The target is a VOC domain-containing protein from Bacillales, or possibly one domain of it: MKILKILHRIYLASEQLDSMVSFYEQLLQEKCSLRFSYPQVGLELAQVGSFLLIAGKEEALQPFRAIQLTVLVESMEEAQRVLLKEGAQILVEPKQVPTGWNMRVKHPDGIIVEYVEHKR

The starting design is an 80-residue minibinder: SKEREEVLLQAKKLLKEKMKGDDELIELIMEVLERSGFGPREMIEIVEKIIELYKEGNEERIRQMLDLIDEFDPFSNDSN

The site is a stretch of target strands carrying L34, F36, Y38, L45 and I54, bordered by a short helix at P39 to V41 and a loop at V97 to T99. All the structures and effects on binding here come from computer prediction, not from lab measurements. Changes are always to the binder, and each variant is compared with the running best, initially the starting design.

Is V32→L, K49→I, L68→V and P74→V an upgrade? V32 rests on target P98, K49 hydrogen-bonds to the target's R35 backbone, L68 meets target F36 and L52, and P74 meets target V41. No, it is a large predicted downgrade. V68 still reaches target F36, but the other three only graze the surface. Those weaker contacts and the lost hydrogen bond may share the blame.

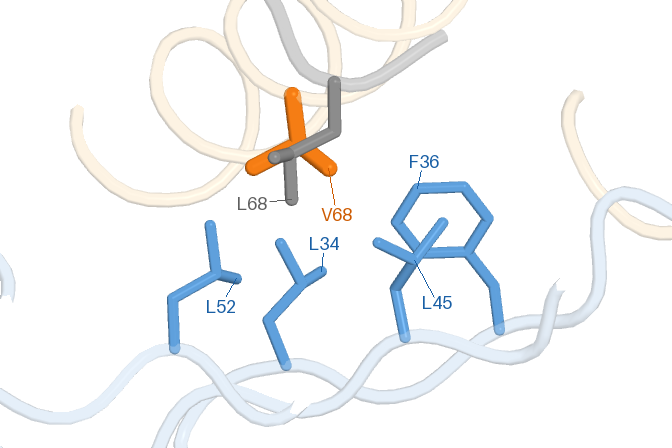
L68→V beside target L34, F36, L45 and L52, with the old side chain gray, the new one orange and the target's residues blue. The close-ups each come from a single predicted structure, whose polar contacts are dashed; the text counts only contacts that most of the models share.

Is the N77→Q variant predicted to bind more strongly? N77 has no lasting contact with the target. No, it appears comparable. The longer amide just brushes target K95 and R104, probably too lightly to matter.

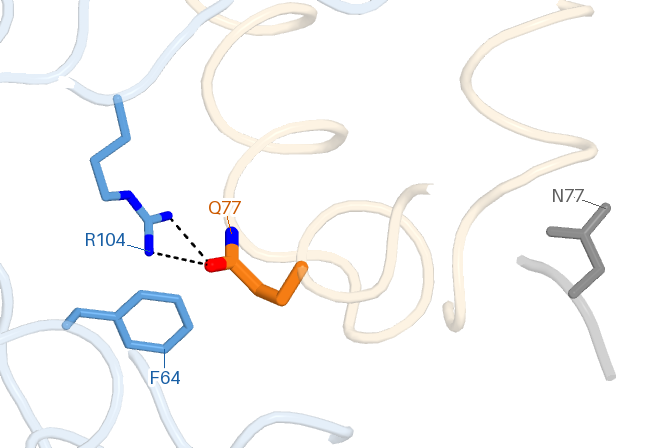
N77→Q near target F64 and R104, with the old binder laid onto the new pose.

Do E42→L, K49→Y, L53→K and E60→Y raise affinity, lower it or leave it alone? E42 and K49 hydrogen-bond to target Q40 and R35, L53 skims target L34, and E60 forms a salt bridge with target K5. They lower it sharply in the prediction. All three polar links disappear, and binder I46 leaves target F36. New contacts from L42 and Y49 apparently cannot compensate.

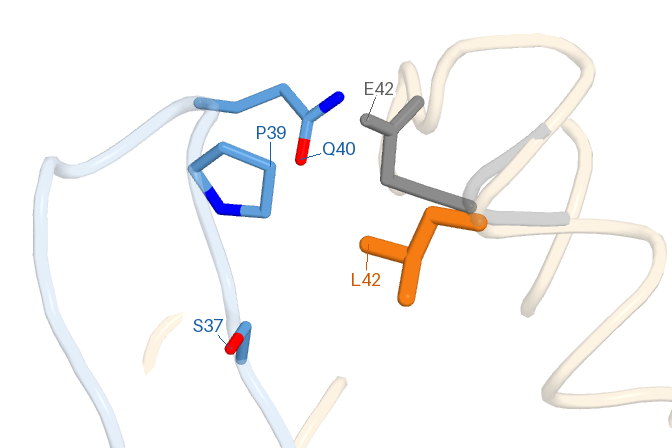
E42→L beside target S37, P39 and Q40.

Would S36→H hurt how the binder sticks? S36 sits in a loop, just grazing target Y38. Yes, it is predicted to hurt badly. Histidine adds little contact, while binder G37 switches its backbone hydrogen bond from target Y38 to Q40, and E42 and K49 lose theirs. The bulkier ring may push the loop out of place.

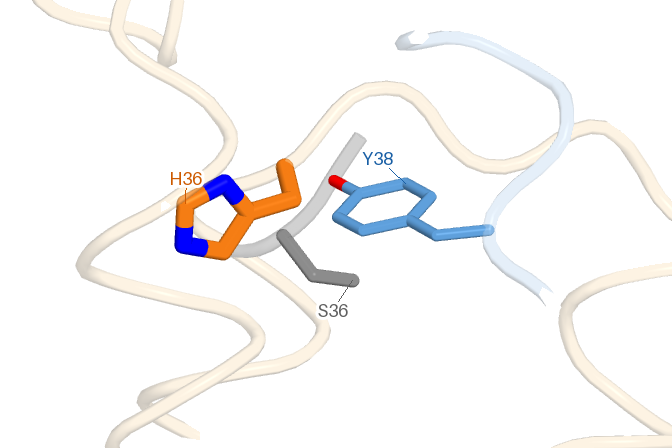
S36→H beside target Y38.

Is S36→G, F38→Y, L66→F and I69→K an upgrade? S36 and F38 face target Y38, L66 skims target T99, and I69 leans on target F36. No, the prediction is a steep downgrade. The binder has no reliable placement, so there are no contacts to interpret. Putting a charge against an aromatic ring is one possible cause.

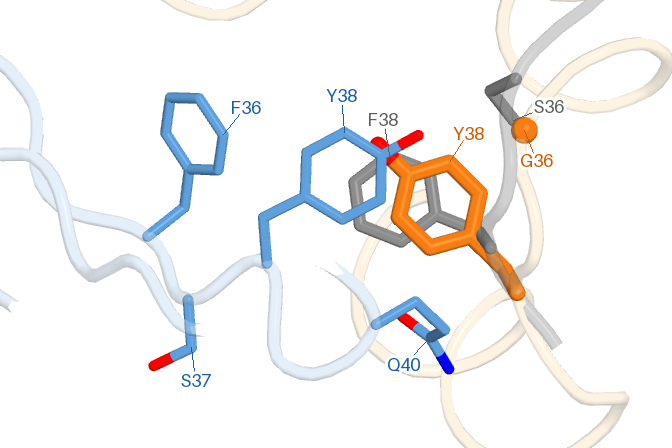
F38→Y and S36→G near target F36, S37, Y38 and Q40, with the variant laid onto the earlier design's pose.

Do L66→K, D67→E, D70→P and P74→Y strengthen predicted binding? L66 and D70 lightly touch the target's V97 to T99 loop, D67 hydrogen-bonds to target T99 and H118, and P74 meets target V41. No, binding appears far weaker. Again the placement is uncertain. Proline lacks a backbone NH and may disrupt the binder's fourth helix, though it is only one of four suspects.

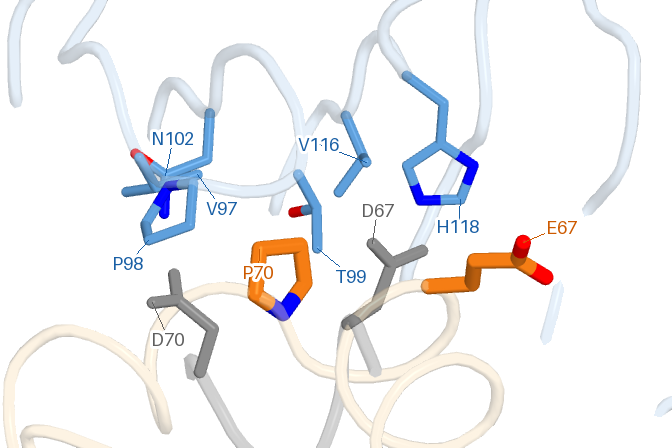
D67→E and D70→P near target V97, P98, T99, N102, V116 and H118.

What do F38→L, I46→V, L68→V and D73→E do to affinity? F38 and, faintly, D73 touch target Y38, while I46 and L68 sit against target F36. They are predicted to reduce it. Those partners all remain, so the contacts give no clear explanation. Three smaller hydrophobic side chains may simply fit less snugly.

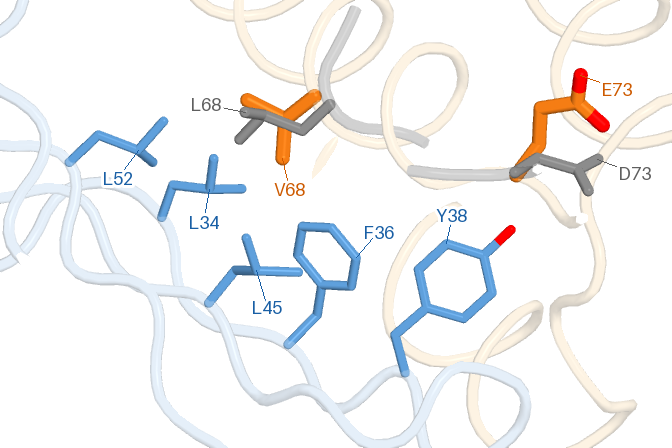
L68→V and D73→E near target L34, F36, Y38, L45 and L52.

Would S36→W, G37→E, Q64→F and F72→M hurt? S36 and G37 adjoin target Y38, Q64 skims target L34 and Q47, and F72 fills a pocket of target L43, L45, I54 and F64. Yes, they are expected to. Methionine keeps the pocket contacts and the new rings reach target Y38 and L7, but the hydrogen bonds from positions 37 and 42 vanish. Crowding the binder's loop may be the cost.

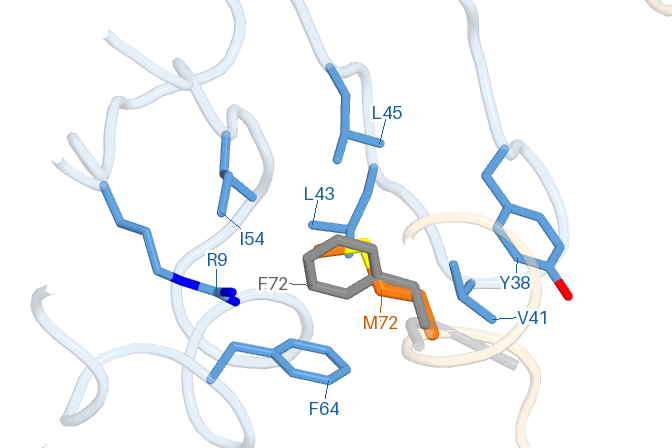
F72→M among target R9, Y38, V41, L43, L45, I54 and F64.

Is N80→T an upgrade? N80 ends the binder and makes no regular target contact. No, it is more of a predicted sidegrade. Threonine stays clear of the target too, which likely explains it.

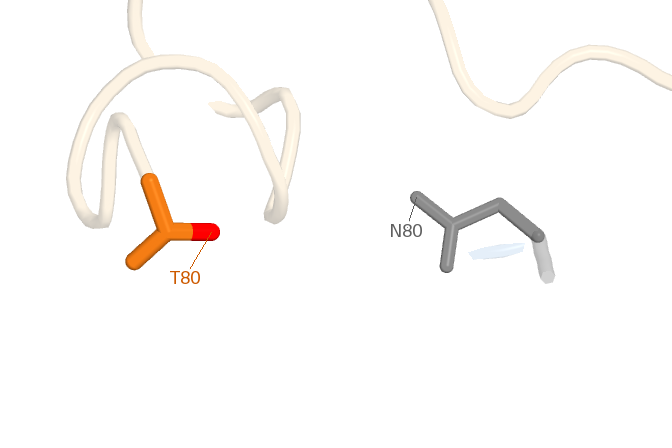
N80→T, with the old binder laid onto the new pose and no target residue close enough to draw.

Is the R61→E variant predicted to bind more strongly? R61 lies against target S33. Yes, it appears to, and it becomes the running best. Glutamate keeps that contact, and binder Q64 settles onto target L34. The contacts say little about why, but a negative charge may suit the neighbourhood of target K5 better.

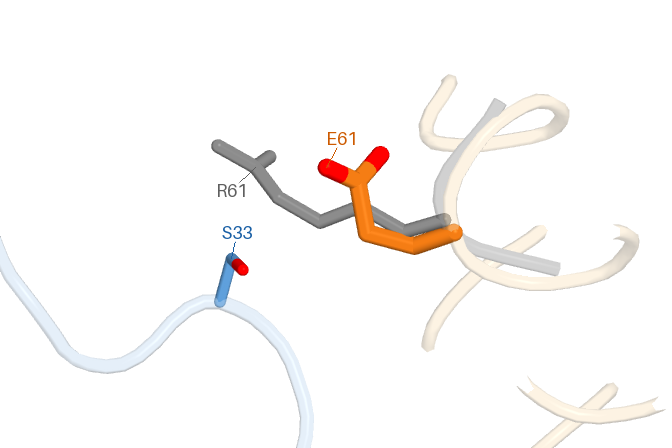
R61→E beside target S33.

Are R35→H, F38→Y, G39→A and D78→E helpful, harmful or neutral? R35 rests on target P98, F38 on target Y38, G39 skims target Q40, and D78 stays clear. They are predicted to be neutral. The new tyrosine hydrogen-bonds to the target's S37 backbone, while H35 lets go of target P98 and binder K49 loses its hydrogen bond. Gains and losses may cancel.

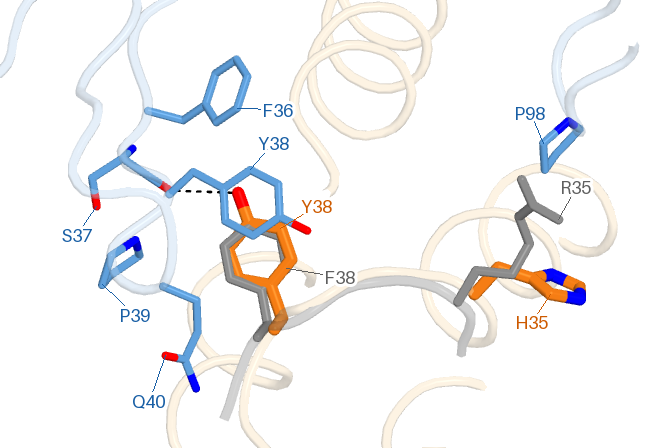
F38→Y and R35→H near target F36, S37, Y38, P39, Q40 and P98.

Would E60→D, D67→K, L68→I and F72→K hurt? E60 now only skims target K5, D67 bonds to target T99 and H118, L68 meets target F36, and F72 occupies its pocket. Yes, the prediction says so. The binder shifts, K72 leaves the pocket, and E71 loses its salt bridge to target R9. K67 pairs with target E114 but sits near the target's positive R9 and R104. Both lysines look poorly suited to their surroundings.

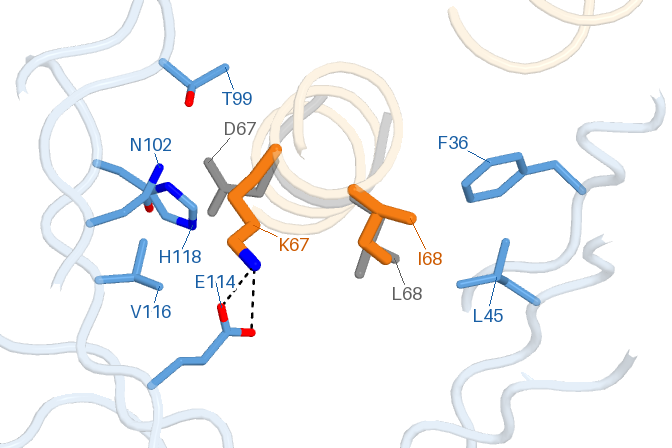
D67→K and L68→I near target F36, L45, T99, N102, E114, V116 and H118.

Is F72→Y an upgrade? The phenylalanine nestles among target L43, L45, I54 and F64. No, it is a predicted downgrade. Tyrosine keeps all four contacts and even hydrogen-bonds to target R9. Burying a polar hydroxyl in this oily pocket probably costs more than that bond repays.

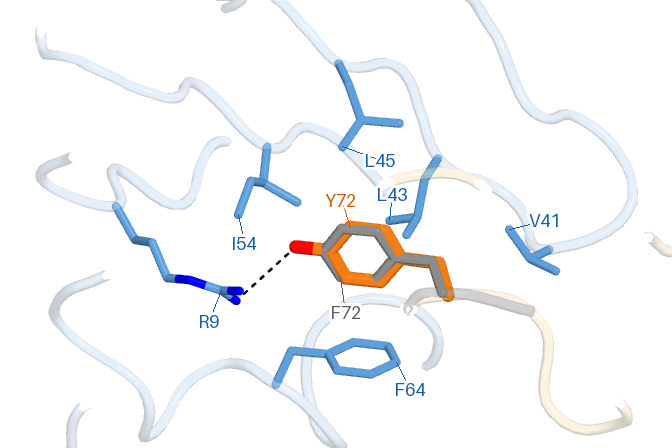
F72→Y among target R9, V41, L43, L45, I54 and F64.

Do E31→D, E42→S, D67→S and D70→E strengthen predicted binding? E31 touches target P98, E42 bonds to target Q40, D67 to target T99 and H118, and D70 rests on target V97. Yes, binding appears stronger, and all four join the running best. D31 stays on target P98, and the serines keep the bonds to target Q40 and H118. The longer E70 takes over target T99, hydrogen-bonding to both backbone and side chain. That handover may help, but no change is tested alone.

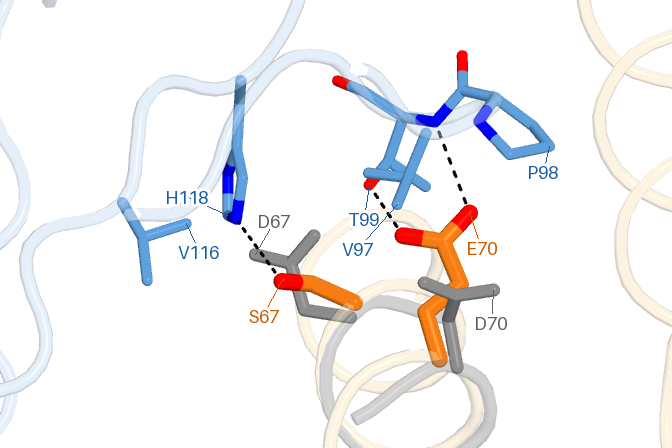
D67→S and D70→E near target V97, P98, T99, V116 and H118.

Does S36→A raise affinity, lower it or neither? The serine still just grazes target Y38. Neither, by prediction. Alanine makes the same faint contact, suggesting that small size matters more here than the hydroxyl.

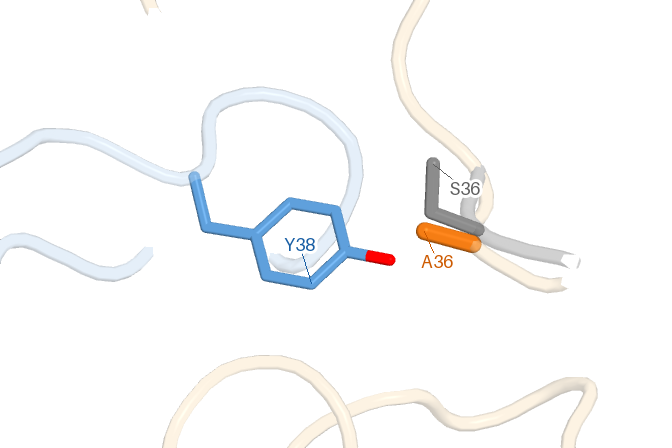
S36→A beside target Y38.

Would L28→V, R35→V, R63→Q and D73→I hurt? L28 and R35 cover target P98, while R63 and D73 now hydrogen-bond to the target's K119 backbone and Y38. Yes, they are predicted to. Both bonds go, V35 loses touch with the target, and V28 keeps target P98 but not T99. Shorter reach and lost polar partners plausibly add up.

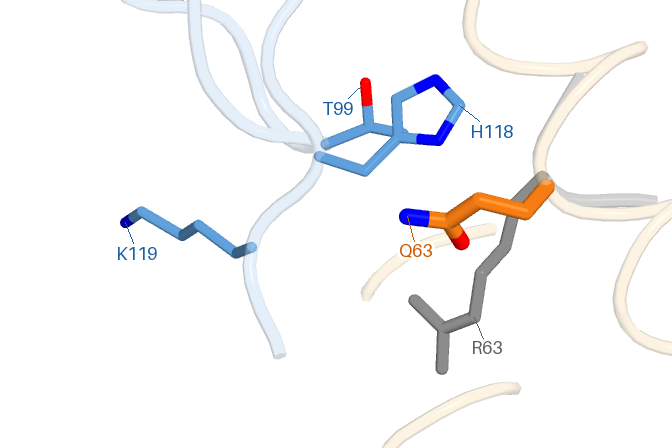
R63→Q near target T99, H118 and K119.

Is N80→Q an upgrade? The terminal asparagine remains away from the interface. No, it is a sidegrade in the prediction. Glutamine finds no partner either, so this position probably has little influence.

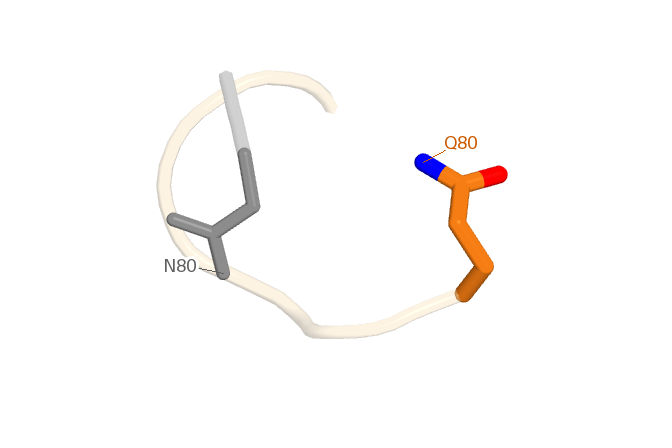
N80→Q, with the old binder laid onto the new pose and no target residue near enough to draw.

Do F38→L, Q64→M, M65→E and E71→D strengthen predicted binding? F38 meets target Y38, Q64 hydrogen-bonds to target Q47, M65 covers target L34 and F36, and E71 pairs with target R9. No, binding appears much weaker. D71 keeps the salt bridge, but M64 loses the hydrogen bond and E65 presses a charge against two hydrophobic residues. That mismatch is a likely contributor, though it isn't isolated.

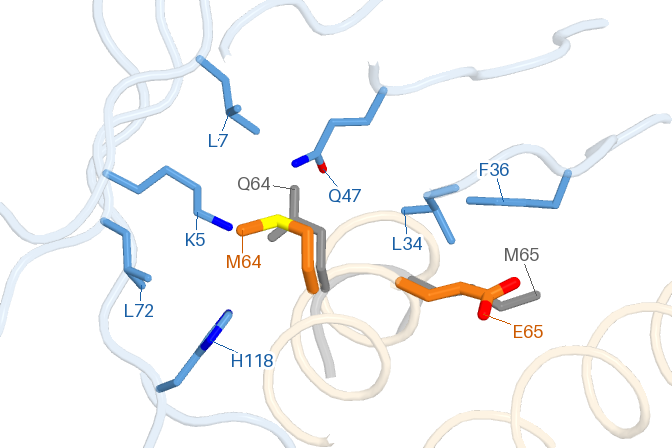
Q64→M and M65→E near target K5, L7, L34, F36, Q47, L72 and H118.

Is I69→V helpful, harmful or neutral for affinity? I69 leans on target F36. It is predicted to be neutral. Valine holds that contact and also reaches target Y38, so a slightly smaller hydrophobic side chain seems sufficient.

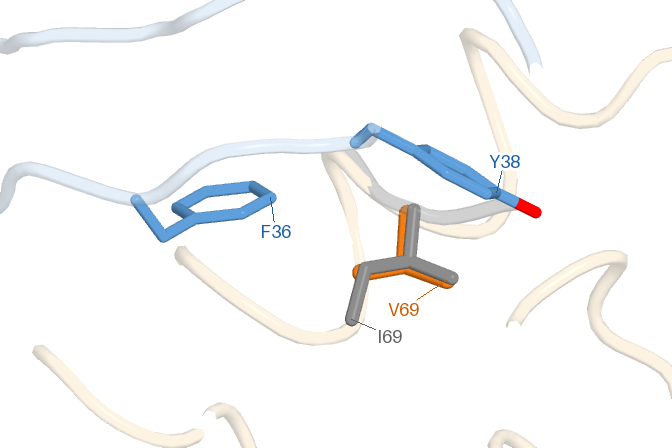
I69→V beside target F36 and Y38.

The best design overall carries E31→D, E42→S, R61→E, D67→S and D70→E. It is predicted to bind far better than the start, with a confidently modelled interface: SKEREEVLLQAKKLLKEKMKGDDELIELIMDVLERSGFGPRSMIEIVEKIIELYKEGNEEEIRQMLSLIEEFDPFSNDSN

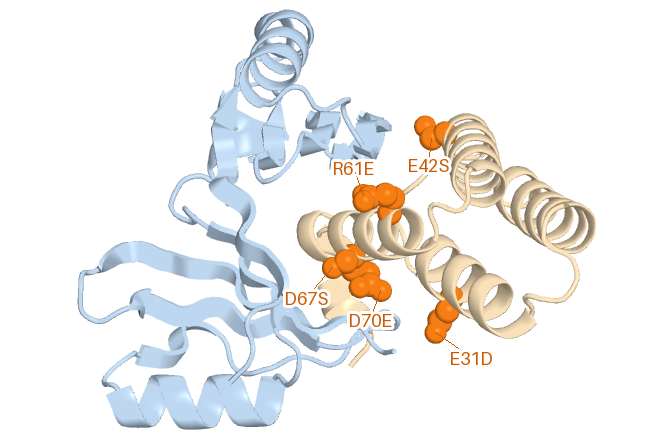
The whole final complex, with the target pale blue, the binder pale orange and the side chains that differ from the start as orange spheres.

For this target, the predictions favor a hydrophobic centre. Binder I46, M65, L68 and I69 surround target F36, with valine tolerated at 69, and F72 fills the neighbouring pocket, where phenylalanine beats tyrosine. Binder L28, V32 and R35 cover target P98, and an aromatic at 38 meets target Y38, next to a small residue at 36 and glycine at 37.

Around that centre they favor glutamate at 61 and well-placed polar partners: binder S42 for target Q40, R63 for the K119 backbone, Q64 for Q47, S67 for H118, E70 for T99, E71 for R9 and D73 for Y38. Most of these are judged only in combination. The things to avoid appear to be bulk at 36, charge in the hydrophobic centre, proline within the fourth helix, and trading polar links for hydrophobic side chains. The swaps tried at 77 and 80 make little predicted difference.